Engineer: The target is a YdhG-like domain-containing protein from Micrococcales: MGEVSDYIAGLEAPDRDVMERIRARAVSLVPDAVEGVSYGMPALRYRDSPLLSIMKAKAHIGLYPYSPPVIEAVASELEGYSWAKGTIRFTPEHPLPDSLVDRIILLRRDEIDEKKKR

The starting binder is an antibody Fv: VH: EVQLVESGGGLVQPGGSLRLSCAASGFTVSSYIMNWVRQAPGKGLEWVGEIIVIGRSVTTHYAESVKGRFTISRDDSKNSLYLQMNSLKTEDTAVYYCARLGDWWRRVLDGEPYEAPWGQGTTVTVSS VL: DIVMTQTPLSLSVTPGQPASISCKSSQSLLLFLGINALNWVLQKPGQSPQRLIYEASNRDSGVPDRFSGSGSGTDFTLKISRVEAEDVGVYYCMQYYDYPTFGQGTKLEIK

Here is the predicted structure of the unmutated complex.
């Protein structure tokens, strides 16, 4: 249907299932988000800004909230995960907890809303 | 080894049409953002457009100077990229390259240096 | 569109002397990942373009260490510490922050 859904559907289990779970949570938490492309990646977009991308690499899955401040805000909860400016890495065998995923998504949404204040 | 080879250039009259091809080897075209770039005689490089393929979704973007006249497409069975050029103008005279210009997210995803191949180019001359 | 402005447009350099090329963008090229979406590309006479520098400061494989890129945001510089005869050609900066655009090119010649 959209760019994010199409990308995930083309992957194999278990990557597809883990990534689809995150996509579904993001859409549930941010119903106004739409699927699109940002920086050449499939991306959920909110209020004309990139909200979230989830991408499969050779050895991991990358989560991209498009915000170093958002990642820094949850850094204390990233023990055991590889992360960097703009990127959180995980695997299907060591997934991100649902509550952490939700907090990342909502922090990014709030950041976008704050920047777009009327 | 990654490689791009353009073909299909030639002489065409204003208002005419031409289709360029770009055959890729060593990588799958649908896995990367593919670009067309042109260079008019004695001039600099000008981006023409891009194609991004995500599963069944295809997104294309074009420079304003060619929008509505040029169409980028691919054929996955031939691992090839195409540029359909319609309503050609004399200012479209150029060497046309296919290229990967910046898949920076590949470096981010896999941590490896990313290749940025350019083809050897194919010449299009639009002249009466 | 993001406008890329190179200076100078032409350089004539005695072999062994340094060269410096400036590239300025109409907006910041700094991605959310902390990298700059800017490449330097060389087109030698009669050849296709080839990338020299990616992400503003990283040399591609096989590029001599006399080439260096620096800068961030809107201001970028390519330096050649000691120009050699094989360095002749046209140097372009290009951005891929958004739809790609190129600078006008800087032609490097040997005196």
């Amino acid at each position: 249907m959209g760019e994010v859904s199409d990308y995930i559907a083309g992957l194999e289990a278990p990557d597809r299932d883990v990534m689809e779970r995150i996509r579904a949570r993001a859409v549930s938490l941010v119903p106004d988000a739409v699927e699109g492309v940002s920086y050449g990646m499939p991306a959920l977009r909110y209020r004309d800004s990139p909200l979230l991308s989830i991408m499969k690499a050779k050895a991991h899955i990358g989560l991209y909230p498009y915000s170093p401040p958002v990642i820094e805000a949850v850094a204390s909860e990233l023990e055991g995960y590889s992360w960097a400016k703009g990127t959180i890495r995980f695997t299907p065998e060591h997934p991100l907890p649902d509550s952490l995923v939700d907090r990342i998504i909502l922090l990014r949404r709030d950041e976008i809303d704050e920047k777009k204040k009327r | 080894e990654v490689q791009l080879v353009e073909s299909g250039g030639g002489l065409v009259q204003p208002g005419g049409s031409l289709r360029l091809s770009c055959a890729a080897s060593g990588f799958t075209v649908s896995s990367y953002i593919m670009n067309w770039v042109r260079q008019a005689p004695g001039k600099g490089l000008e981006w023409v457009g891009e194609i991004i393929v995500i599963g069944r979704s295809v997104t294309t973007h074009y420079a304003e100077s060619v929008k509505g006249r040029f169409t980028i497409s691919r054929d996955d069975s031939k691992n090839s990229l195409y540029l359909q050029m319609n309503s050609l103008k004399t200012e479209d005279t150029a060497v046309y390259y296919c290229a990967r210009l910046g898949d920076w997210w590949r470096r981010v995803l896999d941590g490896e240096p990313y290749e940025a191949p350019w083809g050897q180019g194919t010449t299009v001359t639009v002249s009466s | 569109d993001i406008v890329m402005t190179q200076t100078p447009l032409s350089l004539s350099v005695t072999p062994g002397q340094p060269a410096s090329i400036s590239c300025k963008s109409s907006q910041s090229l700094l991605l959310f990942l902390g990298i700059n979406a800017l490449n330097w590309v060389l087109q030698k006479p009669g050849q296709s373009p080839q990338r020299l520098i990616y992400e503003a400061s990283n040399r591609d494989s096989g590029v001599p260490d006399r080439f260096s890129g620096s800068g961030s945001g809107t201001d970028f510089t390519l330096k050649i510490s000691r120009v050699e005869a094989e360095d002749v050609g046209v140097y372009y900066c290009m951005q891929y922050y958004d739809y790609p655009t190129f600078g006008q090119g800087t032609k490097l010649e040997i005196k």

Where do they meet?

Analyst: Heavy-chain residues take the prefix H:, light-chain residues L:, and target residues none, with each chain numbered sequentially. CDR-H2 lies against the helical residues E3, D6 and Y7 and the strand residue P42. CDR-H3 reaches across Y39, M41, M55, K58 and Y64. CDR-L1 meets Y39, Y64, Y66 and G86, and CDR-L3 also touches Y39. Every structure here, and every gain, loss or lack of effect, is computed rather than measured.

Engineer: Each step is compared with the incumbent, the best design so far. What does L:Y97F do?

Analyst: L:Y97, in CDR-L3, rests against Y39. Removing its hydroxyl is predicted to strengthen binding, so this variant becomes the incumbent. The phenylalanine only grazes Y39. The spot may suit a less polar ring, but the contacts don't explain the gain.

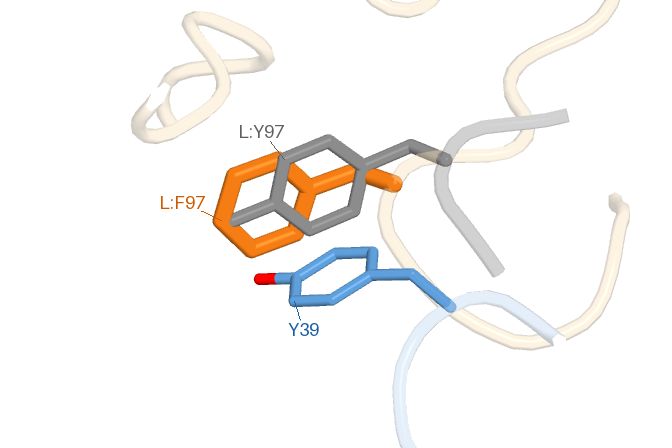
L:Y97F beside Y39, with the old side chain gray, the new one orange and the target's residues blue. Dashes in these pictures mark polar contacts in a single prediction; the discussion ignores those that don't recur across predictions.

Engineer: How about L:L33F with L:G34S?

Analyst: Both are in CDR-L1, where L:L33 contacts Y64 and G86, and L:G34 brushes K85. The pair is predicted to destabilize the complex severely and is dropped. No reliable binding arrangement emerges. Either a ring at L:33 or the loss of glycine's backbone freedom could disturb the loop.

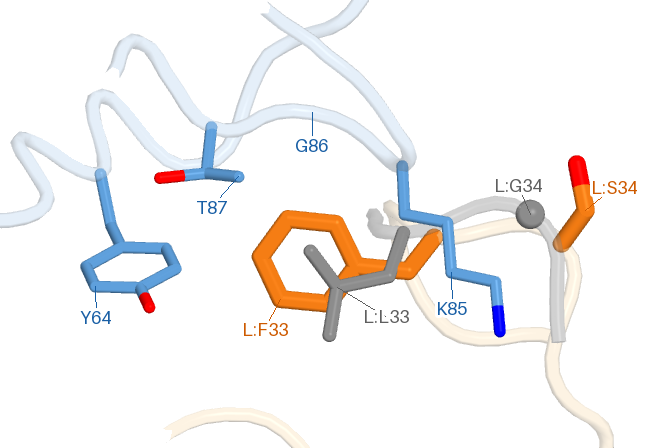
L:L33F and L:G34S with target residues Y64, K85, G86 and T87.

Engineer: And H:S57T, in CDR-H2?

Analyst: The serine touches E3 and hydrogen-bonds to D6, including through the backbone. Threonine is predicted to weaken binding greatly, so serine stays. The E3 contact and a hydrogen bond to D6 survive, but the backbone bond goes. The added methyl may shift the loop against the helix, though that seems little for so large a loss.

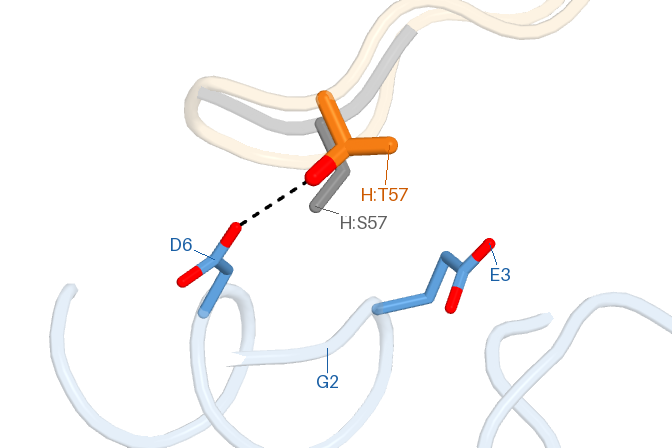
H:S57T with target residues G2, E3 and D6.

Engineer: What happens with H:I54S, in the same loop?

Analyst: H:I54 sits against E3, Y7 and P42. This change is predicted to impair binding and isn't kept. Serine only skims E3, D6 and Y7. Some contacts form elsewhere, such as H:V53 with Y7, while others go, including the salt bridge from H:E112 to K58. A small polar group probably covers the surfaces of Y7 and P42 poorly.

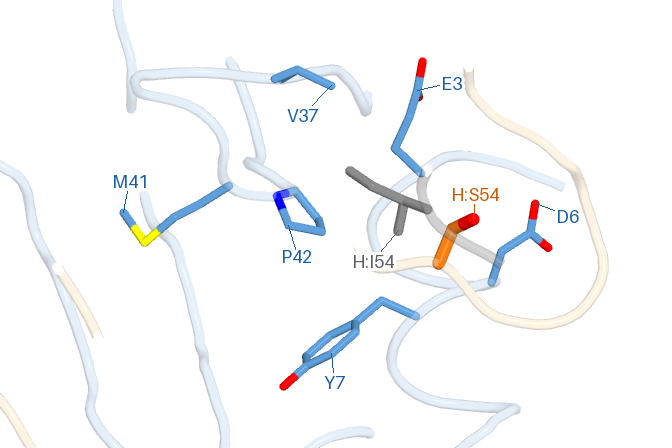
H:I54S among target residues E3, D6, Y7 and P42.

Engineer: What about H:L101G?

Analyst: This CDR-H3 leucine has no lasting contact with the target. Glycine there is predicted to destabilize the complex markedly, and the incumbent stands. The variant can't be placed with confidence, so contacts offer no explanation. Perhaps leucine supports the loop's shape, which a flexible glycine would loosen.

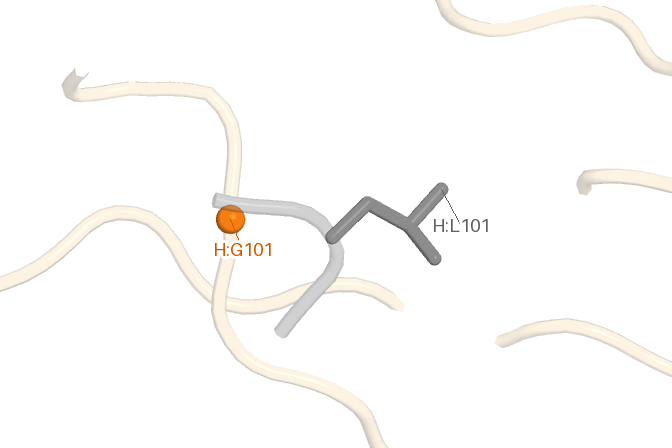
H:L101G, with no target residue near enough to be drawn.

Engineer: How does H:I54Y fare?

Analyst: It replaces the isoleucine touching E3, Y7 and P42, and is predicted to weaken binding sharply. Isoleucine stays. The variant's position on the target is uncertain, but one possibility is that tyrosine carries its hydroxyl into nonpolar surroundings with no hydrogen-bond partner.

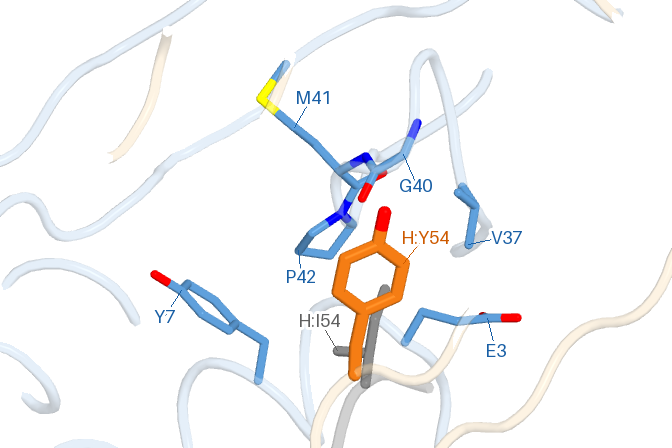
H:I54Y overlaid on the incumbent's pose, with target residues E3, Y7, V37, M41 and P42.

Engineer: And H:I54L together with H:L109I?

Analyst: H:I54 has those same neighbors, while H:L109, in CDR-H3, lies on M55, A57 and Y64. Swapping the isomers is predicted to impair binding, so neither is retained. H:I109 keeps the same partners, whereas H:L54 holds E3 and P42 but loses Y7. That loss may matter, although altered branching at either position could be responsible.

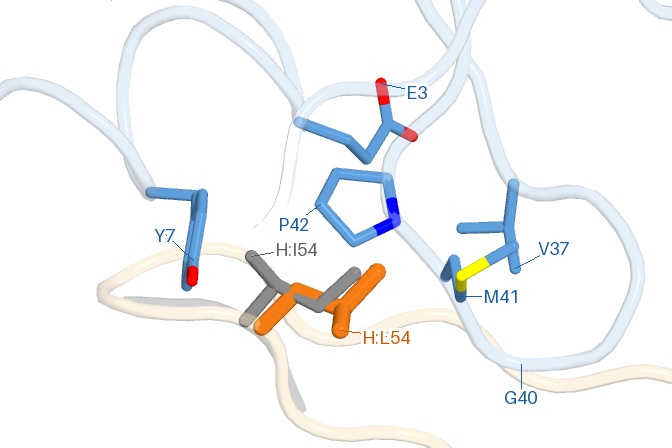
H:I54L with target residues E3, Y7, V37, M41 and P42.

Engineer: What comes of L:L33D with L:G34R?

Analyst: The leucine meets Y64 and G86, and the glycine lightly touches K85. Together the changes are predicted to destabilize the complex greatly, and both are discarded. There is no dependable pose to inspect. Aspartate removes nonpolar surface, and arginine brings bulk and positive charge near K85, so either might contribute.

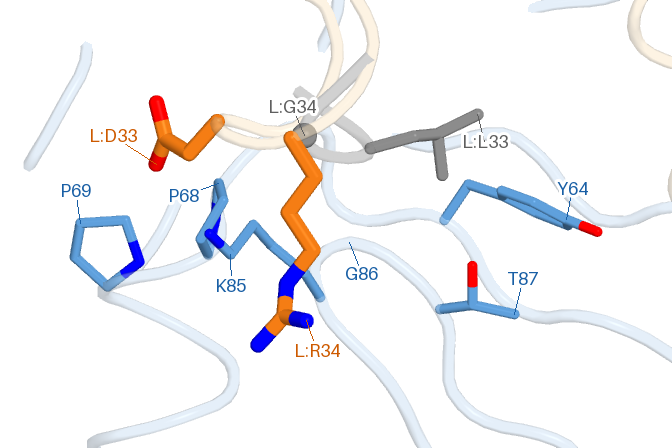
L:L33D and L:G34R overlaid on the incumbent's pose, with target residues Y64, P68, K85, G86 and T87.

Engineer: What does H:W105L do in CDR-H3?

Analyst: The tryptophan spans G40, M41 and M55. Leucine is predicted to weaken binding, leaving the incumbent in place. Of those partners it reaches only M41. Elsewhere H:I54 picks up V37 and L:F32 picks up M41, while H:S57 loses E3. A broad ring likely bridges the methionines in a way leucine cannot.

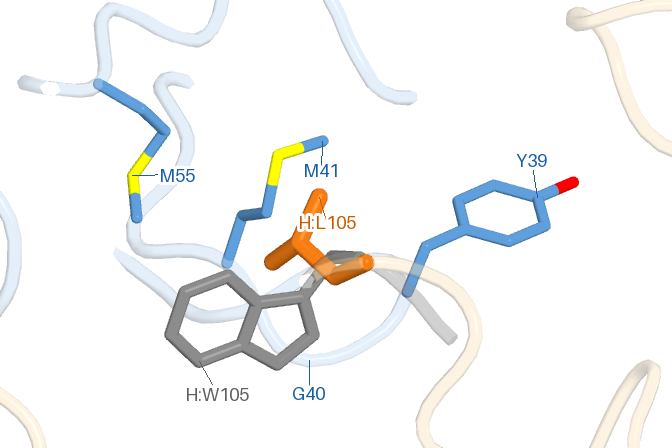
H:W105L with target residues Y39, G40, M41 and M55.

Engineer: How about L:L33I with L:Y99L?

Analyst: L:L33 contacts Y64 and G86, and L:Y99, in CDR-L3, has no persistent target contact. This step is predicted to stabilize the complex, and both changes join L:Y97F in the incumbent. L:I33 just brushes K85, G86 and T87, and L:L99 still lacks a steady partner. The loops may settle more favorably, but the contacts don't show why, and neither change can be credited alone.

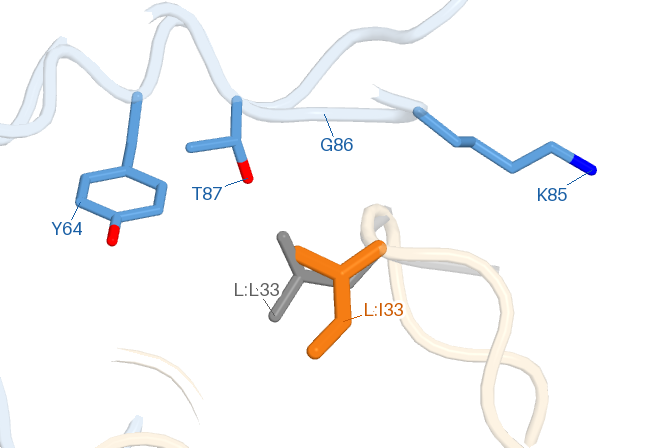
L:L33I with target residues Y64, K85, G86 and T87.

Engineer: And L:F32E, next door in CDR-L1?

Analyst: L:F32 nestles among Y39, Y64, Y66 and G86. Glutamate is predicted to impair binding severely and is set aside. It lies instead against P50 and forms a salt bridge with R108. H:V108 gains contacts with T87 and R89, but H:R56 loses its salt bridge with D6, and H:D110 its hydrogen bond to the K58 backbone. The new charge pair apparently cannot replace a ring among the tyrosines.

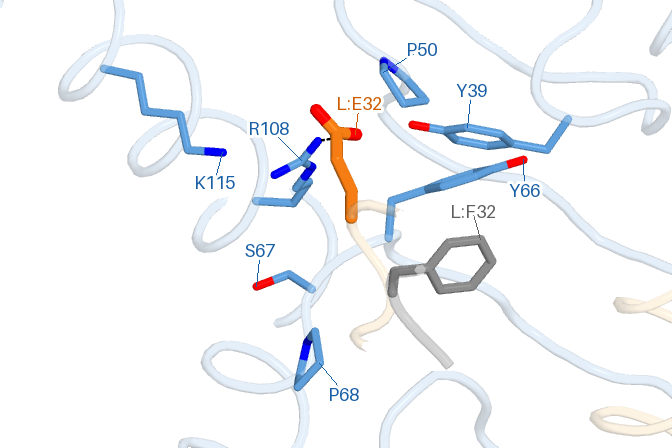
L:F32E with target residues Y39, P50, Y66 and R108.

Engineer: What about L:F32M?

Analyst: It replaces the same ring amid Y39, Y64, Y66 and G86. Methionine is predicted to weaken binding by a wide margin, so phenylalanine remains. No trustworthy pose results. Taken with glutamate, this suggests that the site needs a flat aromatic shape as well as nonpolar character.

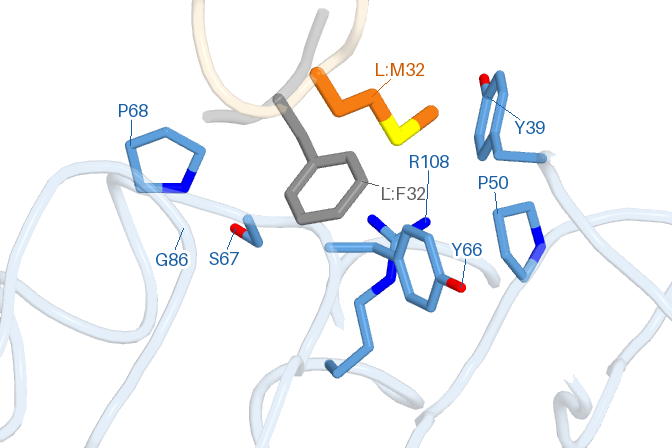
L:F32M with target residues Y39, P50, Y66, G86 and R108.

Engineer: What happens with L:I33Y?

Analyst: The isoleucine makes glancing contact with K85, G86 and T87. Tyrosine is predicted to destabilize the complex heavily, and the incumbent holds. The binding geometry is unresolved. An aromatic ring may fit badly beside this target loop, which would agree with the step containing L:L33F.

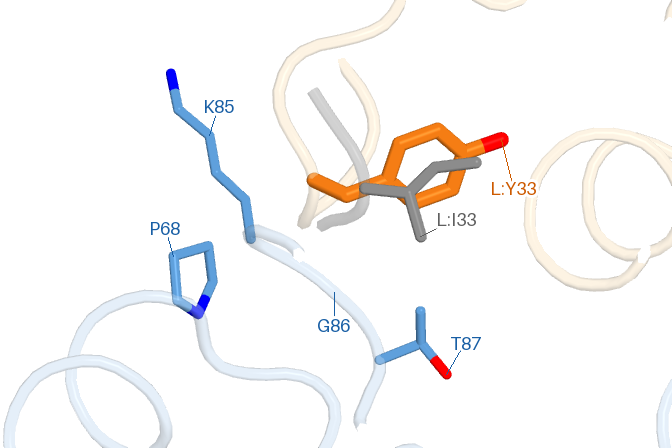
L:I33Y with target residues P68, K85, G86 and T87.

Engineer: And H:I54F?

Analyst: The isoleucine still rests on E3, Y7 and P42. Phenylalanine is predicted to improve binding and enters the incumbent. It keeps those partners and adds V37 and M41. Nearby, H:S57 settles against D6, H:T59 against V37 and H:W104 against M41, while H:W105 loses G40. The ring probably fills this largely nonpolar patch more fully. Tyrosine differs only by its hydroxyl, which points to that group as its likely liability.

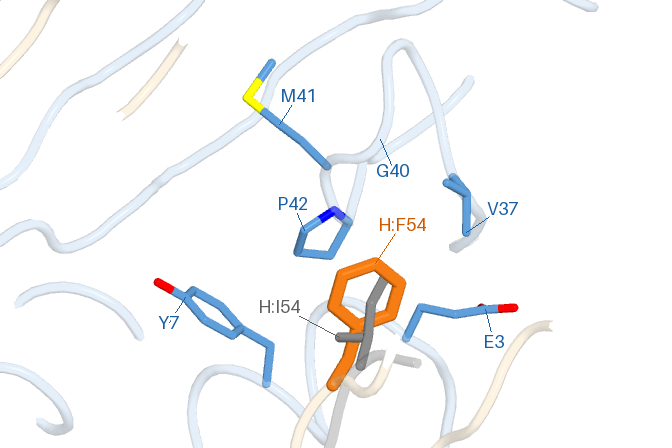
H:I54F with target residues E3, Y7, V37, M41 and P42.

Engineer: Which design comes out best overall?

Analyst: The one carrying H:I54F, L:L33I, L:Y97F and L:Y99L, a combination predicted to strengthen binding greatly over the start: VH: EVQLVESGGGLVQPGGSLRLSCAASGFTVSSYIMNWVRQAPGKGLEWVGEIIVFGRSVTTHYAESVKGRFTISRDDSKNSLYLQMNSLKTEDTAVYYCARLGDWWRRVLDGEPYEAPWGQGTTVTVSS VL: DIVMTQTPLSLSVTPGQPASISCKSSQSLLLFIGINALNWVLQKPGQSPQRLIYEASNRDSGVPDRFSGSGSGTDFTLKISRVEAEDVGVYYCMQYFDLPTFGQGTKLEIK

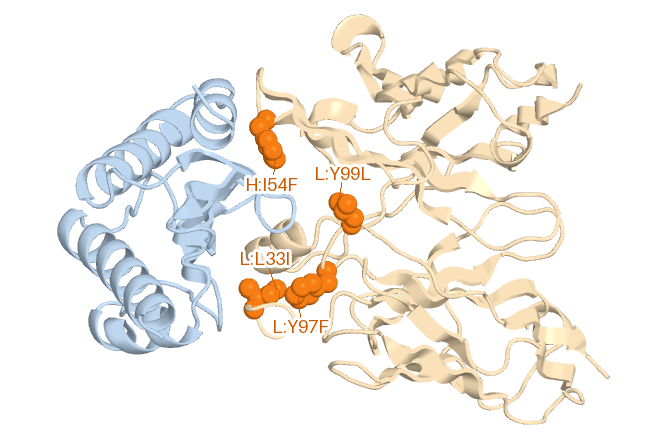
The whole final complex, with the target pale blue, the binder pale orange and side chains that differ from the start as orange spheres.

Engineer: What does this target want from a binder?

Analyst: The predictions favor aromatic anchors: phenylalanine at H:54 against Y7, V37, M41 and P42, tryptophan at H:105 across M41 and M55, and phenylalanine at L:32 among Y39, Y64 and Y66. Around them, they favor a small serine at H:57 bonding to D6, and phenylalanine over tyrosine at L:97. L:I33 and L:L99 are supported only as a pair. In the final model, H:L109 covers M55 and Y64, H:R56 pairs with D6, and H:D110 bonds to the backbone from K58 to H60, though no step tests these alone.

The predictions argue against hydroxyl-bearing residues at H:54, giving up the rings at L:32 or H:105, branching at H:57 and tyrosine at L:33. They also favor keeping leucine over glycine at H:101, even though it has no lasting contact with the target.